# Nanobody contacts on a helical face of a DUF86 protein

A binder at this site had to cover exposed hydrophobic side chains while accommodating the acidic and basic residues scattered among them. Burying the former is generally favorable, whereas taking water away from a charge is costly unless a polar partner replaces it. The target was a DUF86 domain-containing protein from Nitrososphaerota, and the binder was a nanobody (VHH). All structures and effects came from a model's assessment of the predicted interface, not from measurement.

Target sequence: MVTRTEYLKGMLGQALESCQNIGDLKDKPGDLAVMRQDLLRIRGILQVIVNKINPRDYPDADISGLVSRSRGFLDNYYFEREMDIMEPLYGDDPGRLRHLRFKILEALHDKGLSEKMRDVFSDL

Starting nanobody: QLQLVESGGGLVQAGGSLRLSCTASGSTFGIGWFRQGPGKEREFVAVIFVPSGLIYYVDSVKGRFTISRDNAKNTLYLQMNSLKSEDTAVYYCAAATPSEPNYFYWGKGTRVTVSS

Numbering ran sequentially along each chain and followed no antibody scheme. Each mutant was compared with its parent, the best design up to that point, and all substitutions were in the binder.

## CDR3 beside target Tyr78

Pro98→Leu, in CDR3, made the nanobody more likely to bind, by the model. Proline had offered a backbone hydrogen bond to target Tyr78, whereas leucine packed against that residue. Binder Phe29, Leu54 and Tyr56 gained contacts while Pro51 and Pro101 lost some, so the benefit may have come from a wider settling of the interface as well as the larger hydrophobic side chain. Leu98 was carried forward.

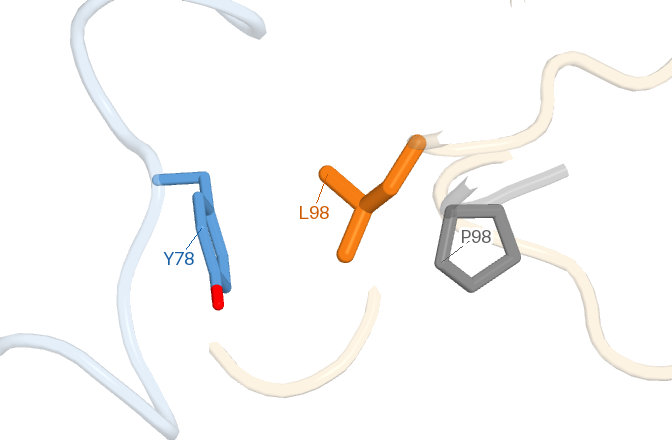
Pro98→Leu beside target Tyr78, with the old binder laid onto the new pose, the old side chain gray, the new one orange and the target blue. Throughout, dashed lines are the polar contacts of just the one model drawn; the discussion ignores those that don't recur across predictions.

## CDR2 and the adjoining strand

The predicted effect of Leu54→Asp, in CDR2, was positive. Leucine had rested against target Phe79, His99 and Lys103. Aspartate formed a salt bridge with Lys103, which plausibly outweighed the cost of approaching the like charge of target Glu82. This mutant became the parent.

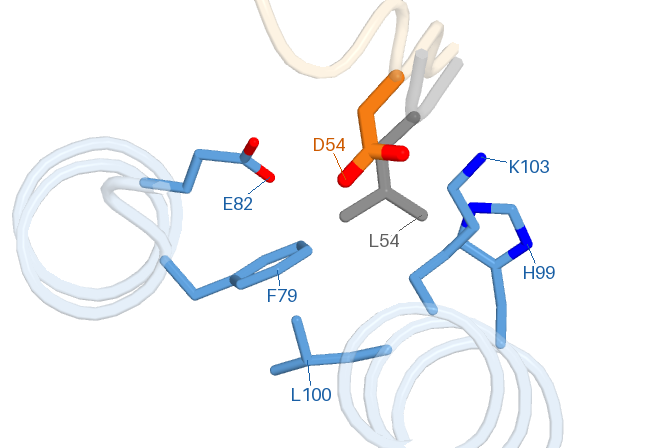
Leu54→Asp among target Phe79, Glu82, His99 and Lys103.

Tyr56→Pro, on the strand following CDR2, ranked far lower. Tyrosine had covered target Met86, Tyr90 and His99, but the model could not place the mutant reliably. Proline removed the aromatic ring and a backbone hydrogen-bond donor, so it may have cost both packing and strand geometry.

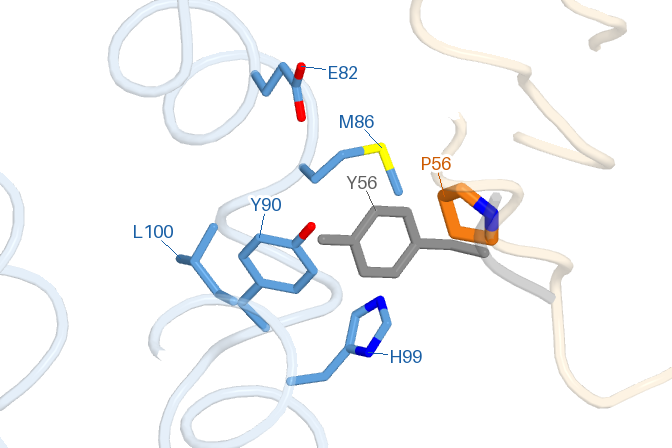
Tyr56→Pro with target Glu82, Met86, Tyr90 and His99.

## CDR3 around target Ile85

A mutant combining Ala96→Val, Pro101→Ile and Phe104→Trp ranked higher and became the parent. Val96 packed against target Ile85, which alanine had only grazed. Ile101 kept proline's contact with target Arg81 and also reached Ile85, while Trp104 replaced phenylalanine against Ile85. Fuller burial of that hydrophobic side chain was a reasonable explanation, although this comparison could not divide the credit.

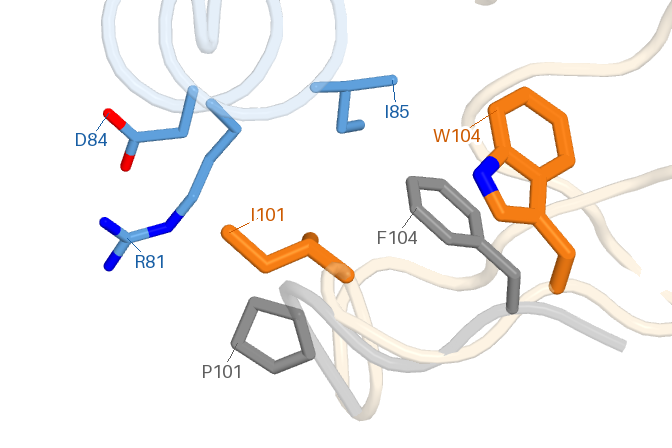
Pro101→Ile and Phe104→Trp near target Arg81, Asp84 and Ile85.

With Trp104→His, the model judged binding less likely. The smaller, more polar ring made no lasting contact with the target, where tryptophan had lain against Ile85, and binder Asp54 also lost its packing with target His99. This suggested that position 104 needed a broad nonpolar surface.

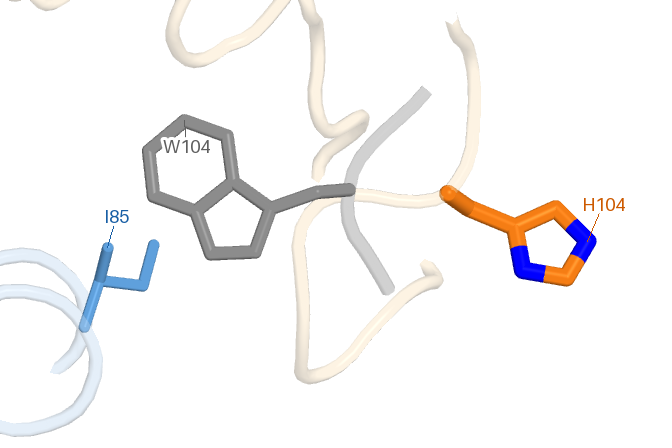
Trp104→His beside target Ile85.

## The Glu82–Met86 patch and its borders

Phe49→Trp, at the start of CDR2, had a strongly negative predicted effect. Phenylalanine had fitted against target Glu82, Ile85 and Met86. Tryptophan instead met target Glu106 and His109 in a shifted pose, and binder Phe29 and Phe44 lost contacts. The double ring was probably too large for the original space.

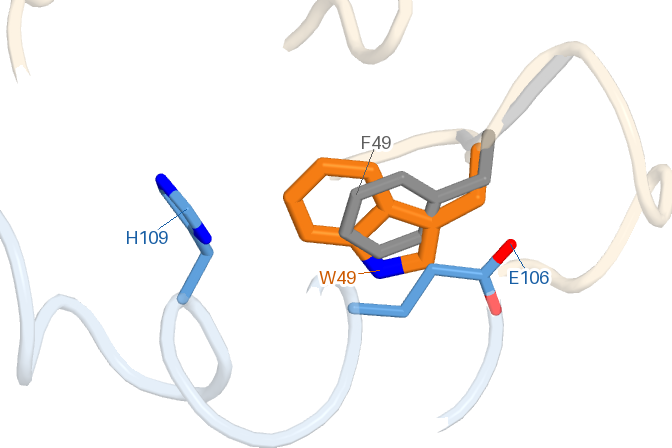
Phe49→Trp with target Glu106 and His109, the old binder laid onto the new pose.

Tyr56→His left the ranking essentially unchanged and was not kept. Histidine packed against target Met86 and Tyr90 just as tyrosine had. Given the result with proline, the position seemed to accept another flat ring on an ordinary backbone.

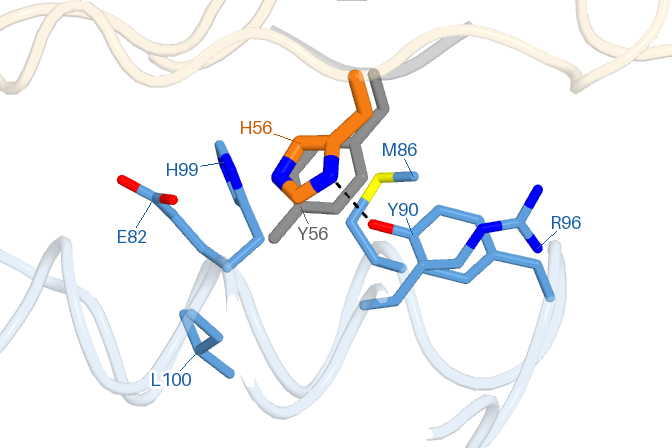
Tyr56→His near target Met86, Tyr90, Arg96 and His99.

Together, Phe49→Gln, Asp54→Lys and Val96→Tyr made binding far less likely, by the model. No dependable pose emerged. Glutamine removed the ring from target Glu82, Ile85 and Met86, lysine put a positive charge where aspartate had faced target Lys103, and tyrosine added bulk where valine had met Ile85. Any of these could have contributed.

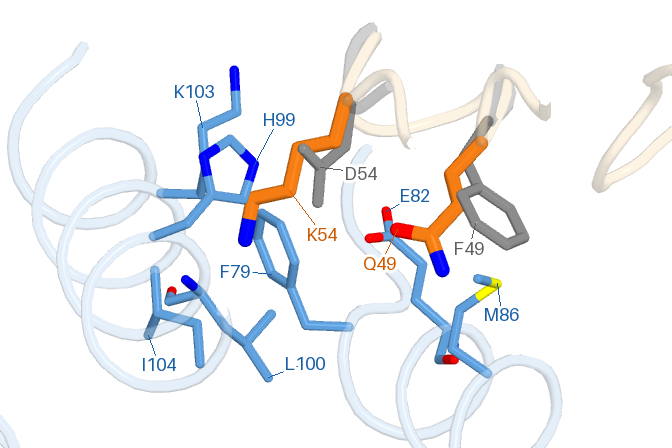
Asp54→Lys and Phe49→Gln laid onto the parent's pose, near target Glu82, Met86, His99 and Lys103.

The mutant carrying Asp54→Leu, Ile55→Thr and Ile101→Val ranked lower. Leucine packed against target Phe79, His99 and Lys103 but gave up aspartate's hydrogen bond to His99. Residue 55 still only brushed His99, and residue 101 still met target Arg81 and Ile85. Position 54 was the likeliest cause, since leucine had already ranked below aspartate in a direct comparison.

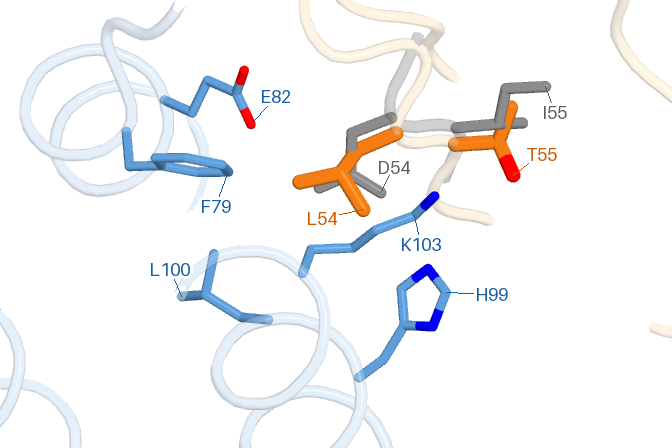
Asp54→Leu and Ile55→Thr with target Phe79, His99 and Lys103.

For Phe49→Trp, Pro51→Arg and Leu98→Ile, the predicted effect was large and negative. In the parent, these positions had touched the central patch, Asn76 and Tyr78 of the target, respectively, but the mutant's placement was too uncertain to assign contacts. Trp49 had been damaging alone and might have been enough here, leaving the other two substitutions unresolved.

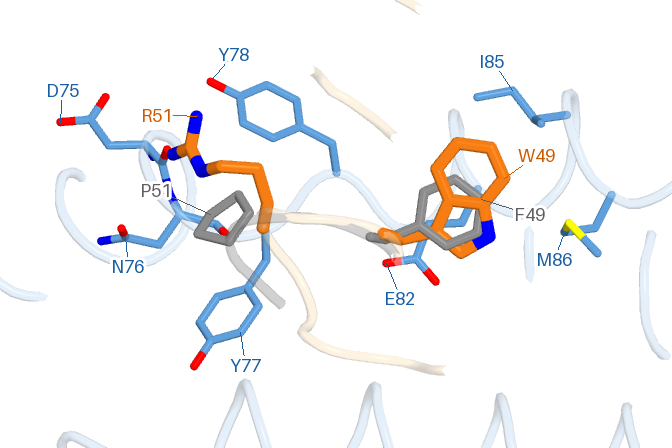
Phe49→Trp and Pro51→Arg laid onto the parent's pose, with target Asn76, Tyr78, Glu82, Ile85 and Met86.

Combining Phe49→His, Asp54→Ser and Val96→Ile also ranked far lower. The model settled on no convincing complex. Histidine offered less hydrophobic surface to target Ile85 and Met86, serine removed the charge near target Lys103, and isoleucine enlarged a side chain already touching Ile85. Their effects could not be separated, though a steep fall had again accompanied the loss of Phe49.

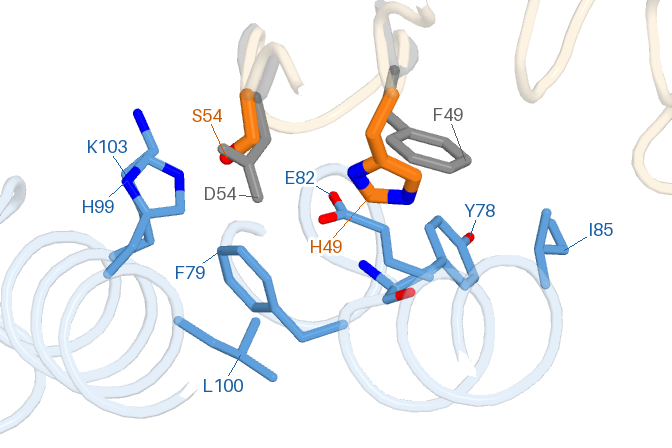
Phe49→His and Asp54→Ser laid onto the parent's pose, near target Glu82, Ile85, His99 and Lys103.

## The rim by target His99, Tyr78 and Arg81

Ile55→Val was about neutral in the prediction, and the parent was retained. Both side chains only skimmed target His99, so removing a carbon probably changed little at the interface. Nearby, binder Ser52 exchanged a contact with target Phe79 for one with Tyr77.

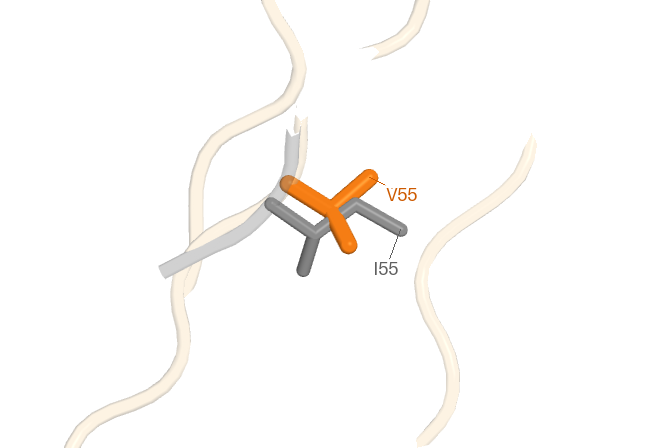
Ile55→Val, with no target residue close enough to be drawn.

The model rated a mutant with Pro51→Ile, Asp54→Leu and Leu98→Arg much less likely to bind. Ile51 kept the contact with target Asn76 and added Tyr78, while Arg98 retained packing against Tyr78 and added a hydrogen bond to it. Leu54 again gained target Phe79 and lost the hydrogen bond to His99. These contacts did not explain the size of the drop.

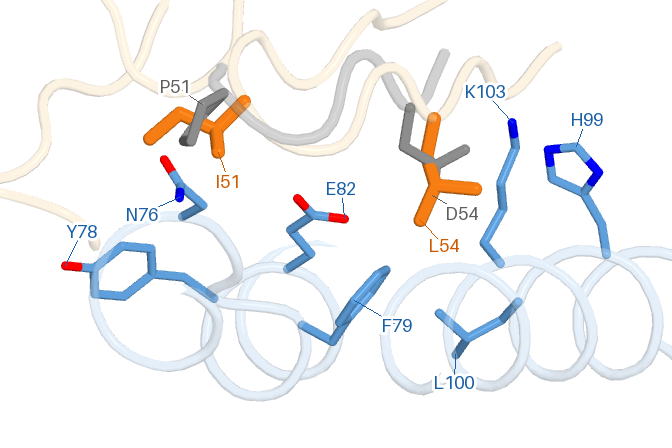
Asp54→Leu and Pro51→Ile with target Asn76, Tyr78, Phe79, His99 and Lys103.

Ile101→Asp ranked about level with the parent and was not adopted. Isoleucine's packing against target Arg81 and Ile85 disappeared, and aspartate found no consistent partner. Either that packing mattered little, or gains elsewhere compensated, including a hydrogen bond from binder Tyr56 to target Glu82.

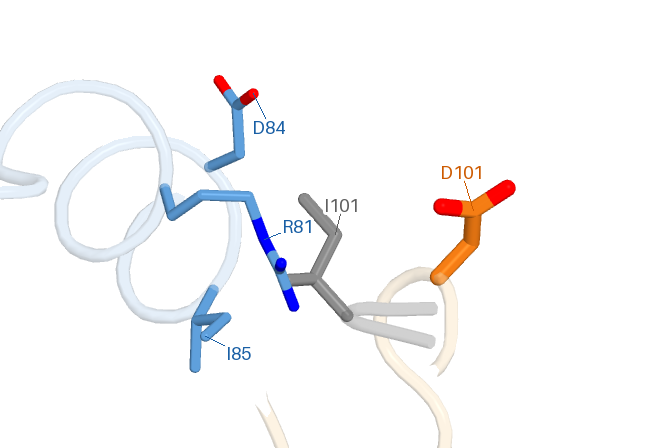
Ile101→Asp near target Arg81, Asp84 and Ile85.

## The CDR2 turn over target Glu82

Ser52→Thr had a negative predicted effect. Serine had touched target Phe79 and hydrogen-bonded to Glu82, whereas threonine packed against Tyr77 and Phe79 without that bond. Its extra methyl group may have prevented the hydroxyl from lining up, and a new bond from binder Tyr56 to Glu82 apparently did not make up for it.

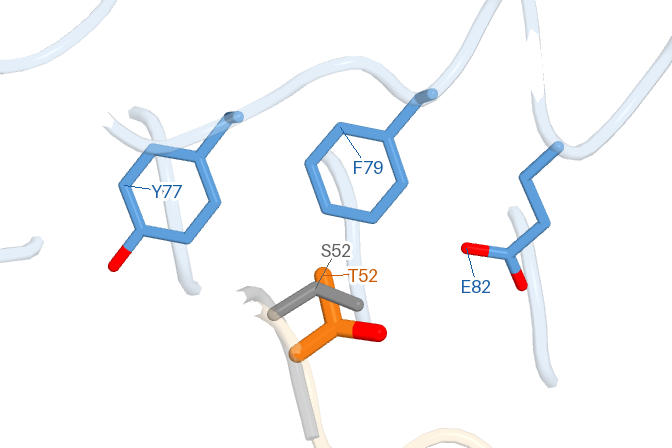
Ser52→Thr among target Tyr77, Phe79 and Glu82.

Pro51→Gly, Asp54→Ile and Tyr103→Lys together ranked higher, and all three were carried forward. Glycine only grazed target Asn76, where proline had packed. Ile54 lost the hydrogen bond to target His99 but lay against Glu82, His99, Leu100 and Lys103, and binder Tyr56 gained a hydrogen bond to Glu82. Binder residue 103 had no stable target contact before or after. A more flexible turn, better packing and relief of repulsion with Glu82 were all plausible causes, but none was isolated.

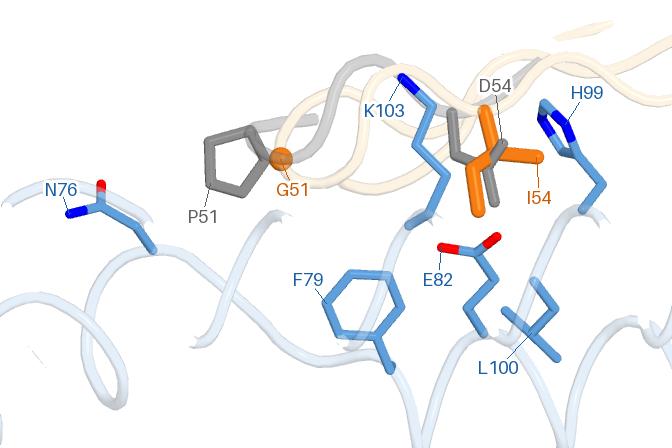
Asp54→Ile and Pro51→Gly with target Asn76, Glu82, His99, Leu100 and Lys103.

## Framework and CDR3 against target Met86 and Ile85

Val47→Asp, Ile54→Arg and Leu98→Ile left the nanobody far less likely to bind, by the model. The pose was different: residue 47 left target Met86 for a glancing contact with His109, residue 54 left its cluster to graze Tyr77, and residue 98 moved from Tyr78 and Arg81 to Phe102. A charge against Met86, or arginine beside target Lys103, could have disfavored the original arrangement.

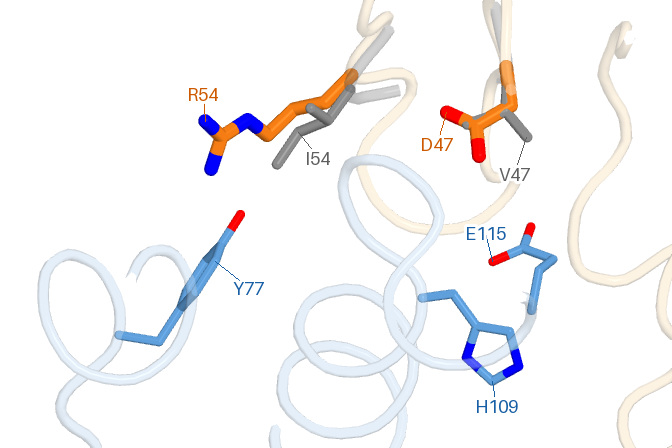
Ile54→Arg and Val47→Asp with target Tyr77, His109 and Glu115, the old binder laid onto the new pose.

The single reversion Trp104→Phe ranked far lower. Phenylalanine scarcely reached target Ile85, against which tryptophan had packed, and binder Ile54 and Tyr56 lost their contacts with target Glu82. This isolated the value of Trp104 in this parent and suggested that its large ring helped seat the wider interface.

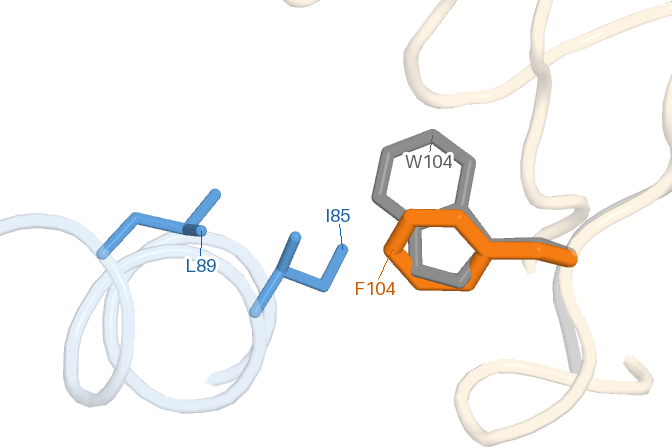
Trp104→Phe beside target Ile85 and Leu89.

## The interface as a whole

The best design carried Pro51→Gly, Asp54→Ile (originally leucine), Ala96→Val, Pro98→Leu, Pro101→Ile, Tyr103→Lys and Phe104→Trp. It ranked far higher than the starting nanobody, and its interface was predicted with confidence.

Final nanobody: QLQLVESGGGLVQAGGSLRLSCTASGSTFGIGWFRQGPGKEREFVAVIFVGSGIIYYVDSVKGRFTISRDNAKNTLYLQMNSLKSEDTAVYYCAAVTLSEINKWYWGKGTRVTVSS

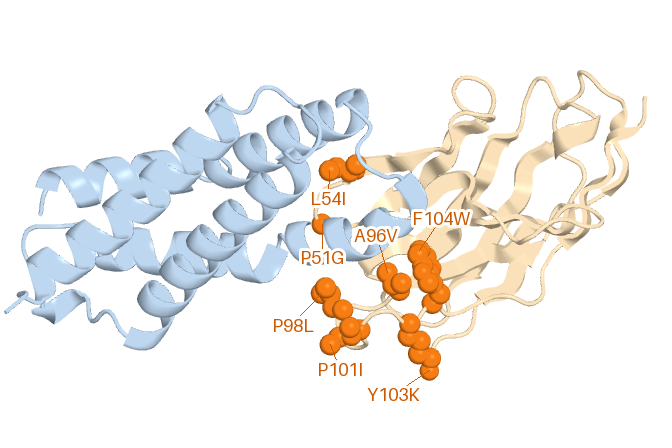
The final complex, with the target pale blue, the binder pale orange and side chains that differ from the start as orange spheres.

The predictions favored hydrophobic cover over target Ile85, Met86, Leu89 and Tyr90. Binder Phe29, Phe49, Val96 and Trp104 surrounded Ile85, while Phe44, Val47, Phe49 and Tyr56 covered Met86, and Phe34 and Phe44 reached Leu89. Ring size appeared decisive, with phenylalanine preferred at 49 and tryptophan at 104, whereas position 56 accepted tyrosine or histidine.

Around that core, the model favored leucine at 98 against target Tyr78 and neutral hydrogen-bond partners for target Glu82, especially binder Ser52. At 54, aspartate outranked leucine, and isoleucine did better still when accompanied by Gly51 and Lys103 in the binder. Positions 55 and 101 tolerated the single substitutions tried. By these predictions, the changes to avoid were replacing Phe49, shrinking Trp104, and placing proline at 56 or threonine at 52. An acidic residue at 47 or a basic one at 54 also looked unfavorable, although those were tested only in combinations.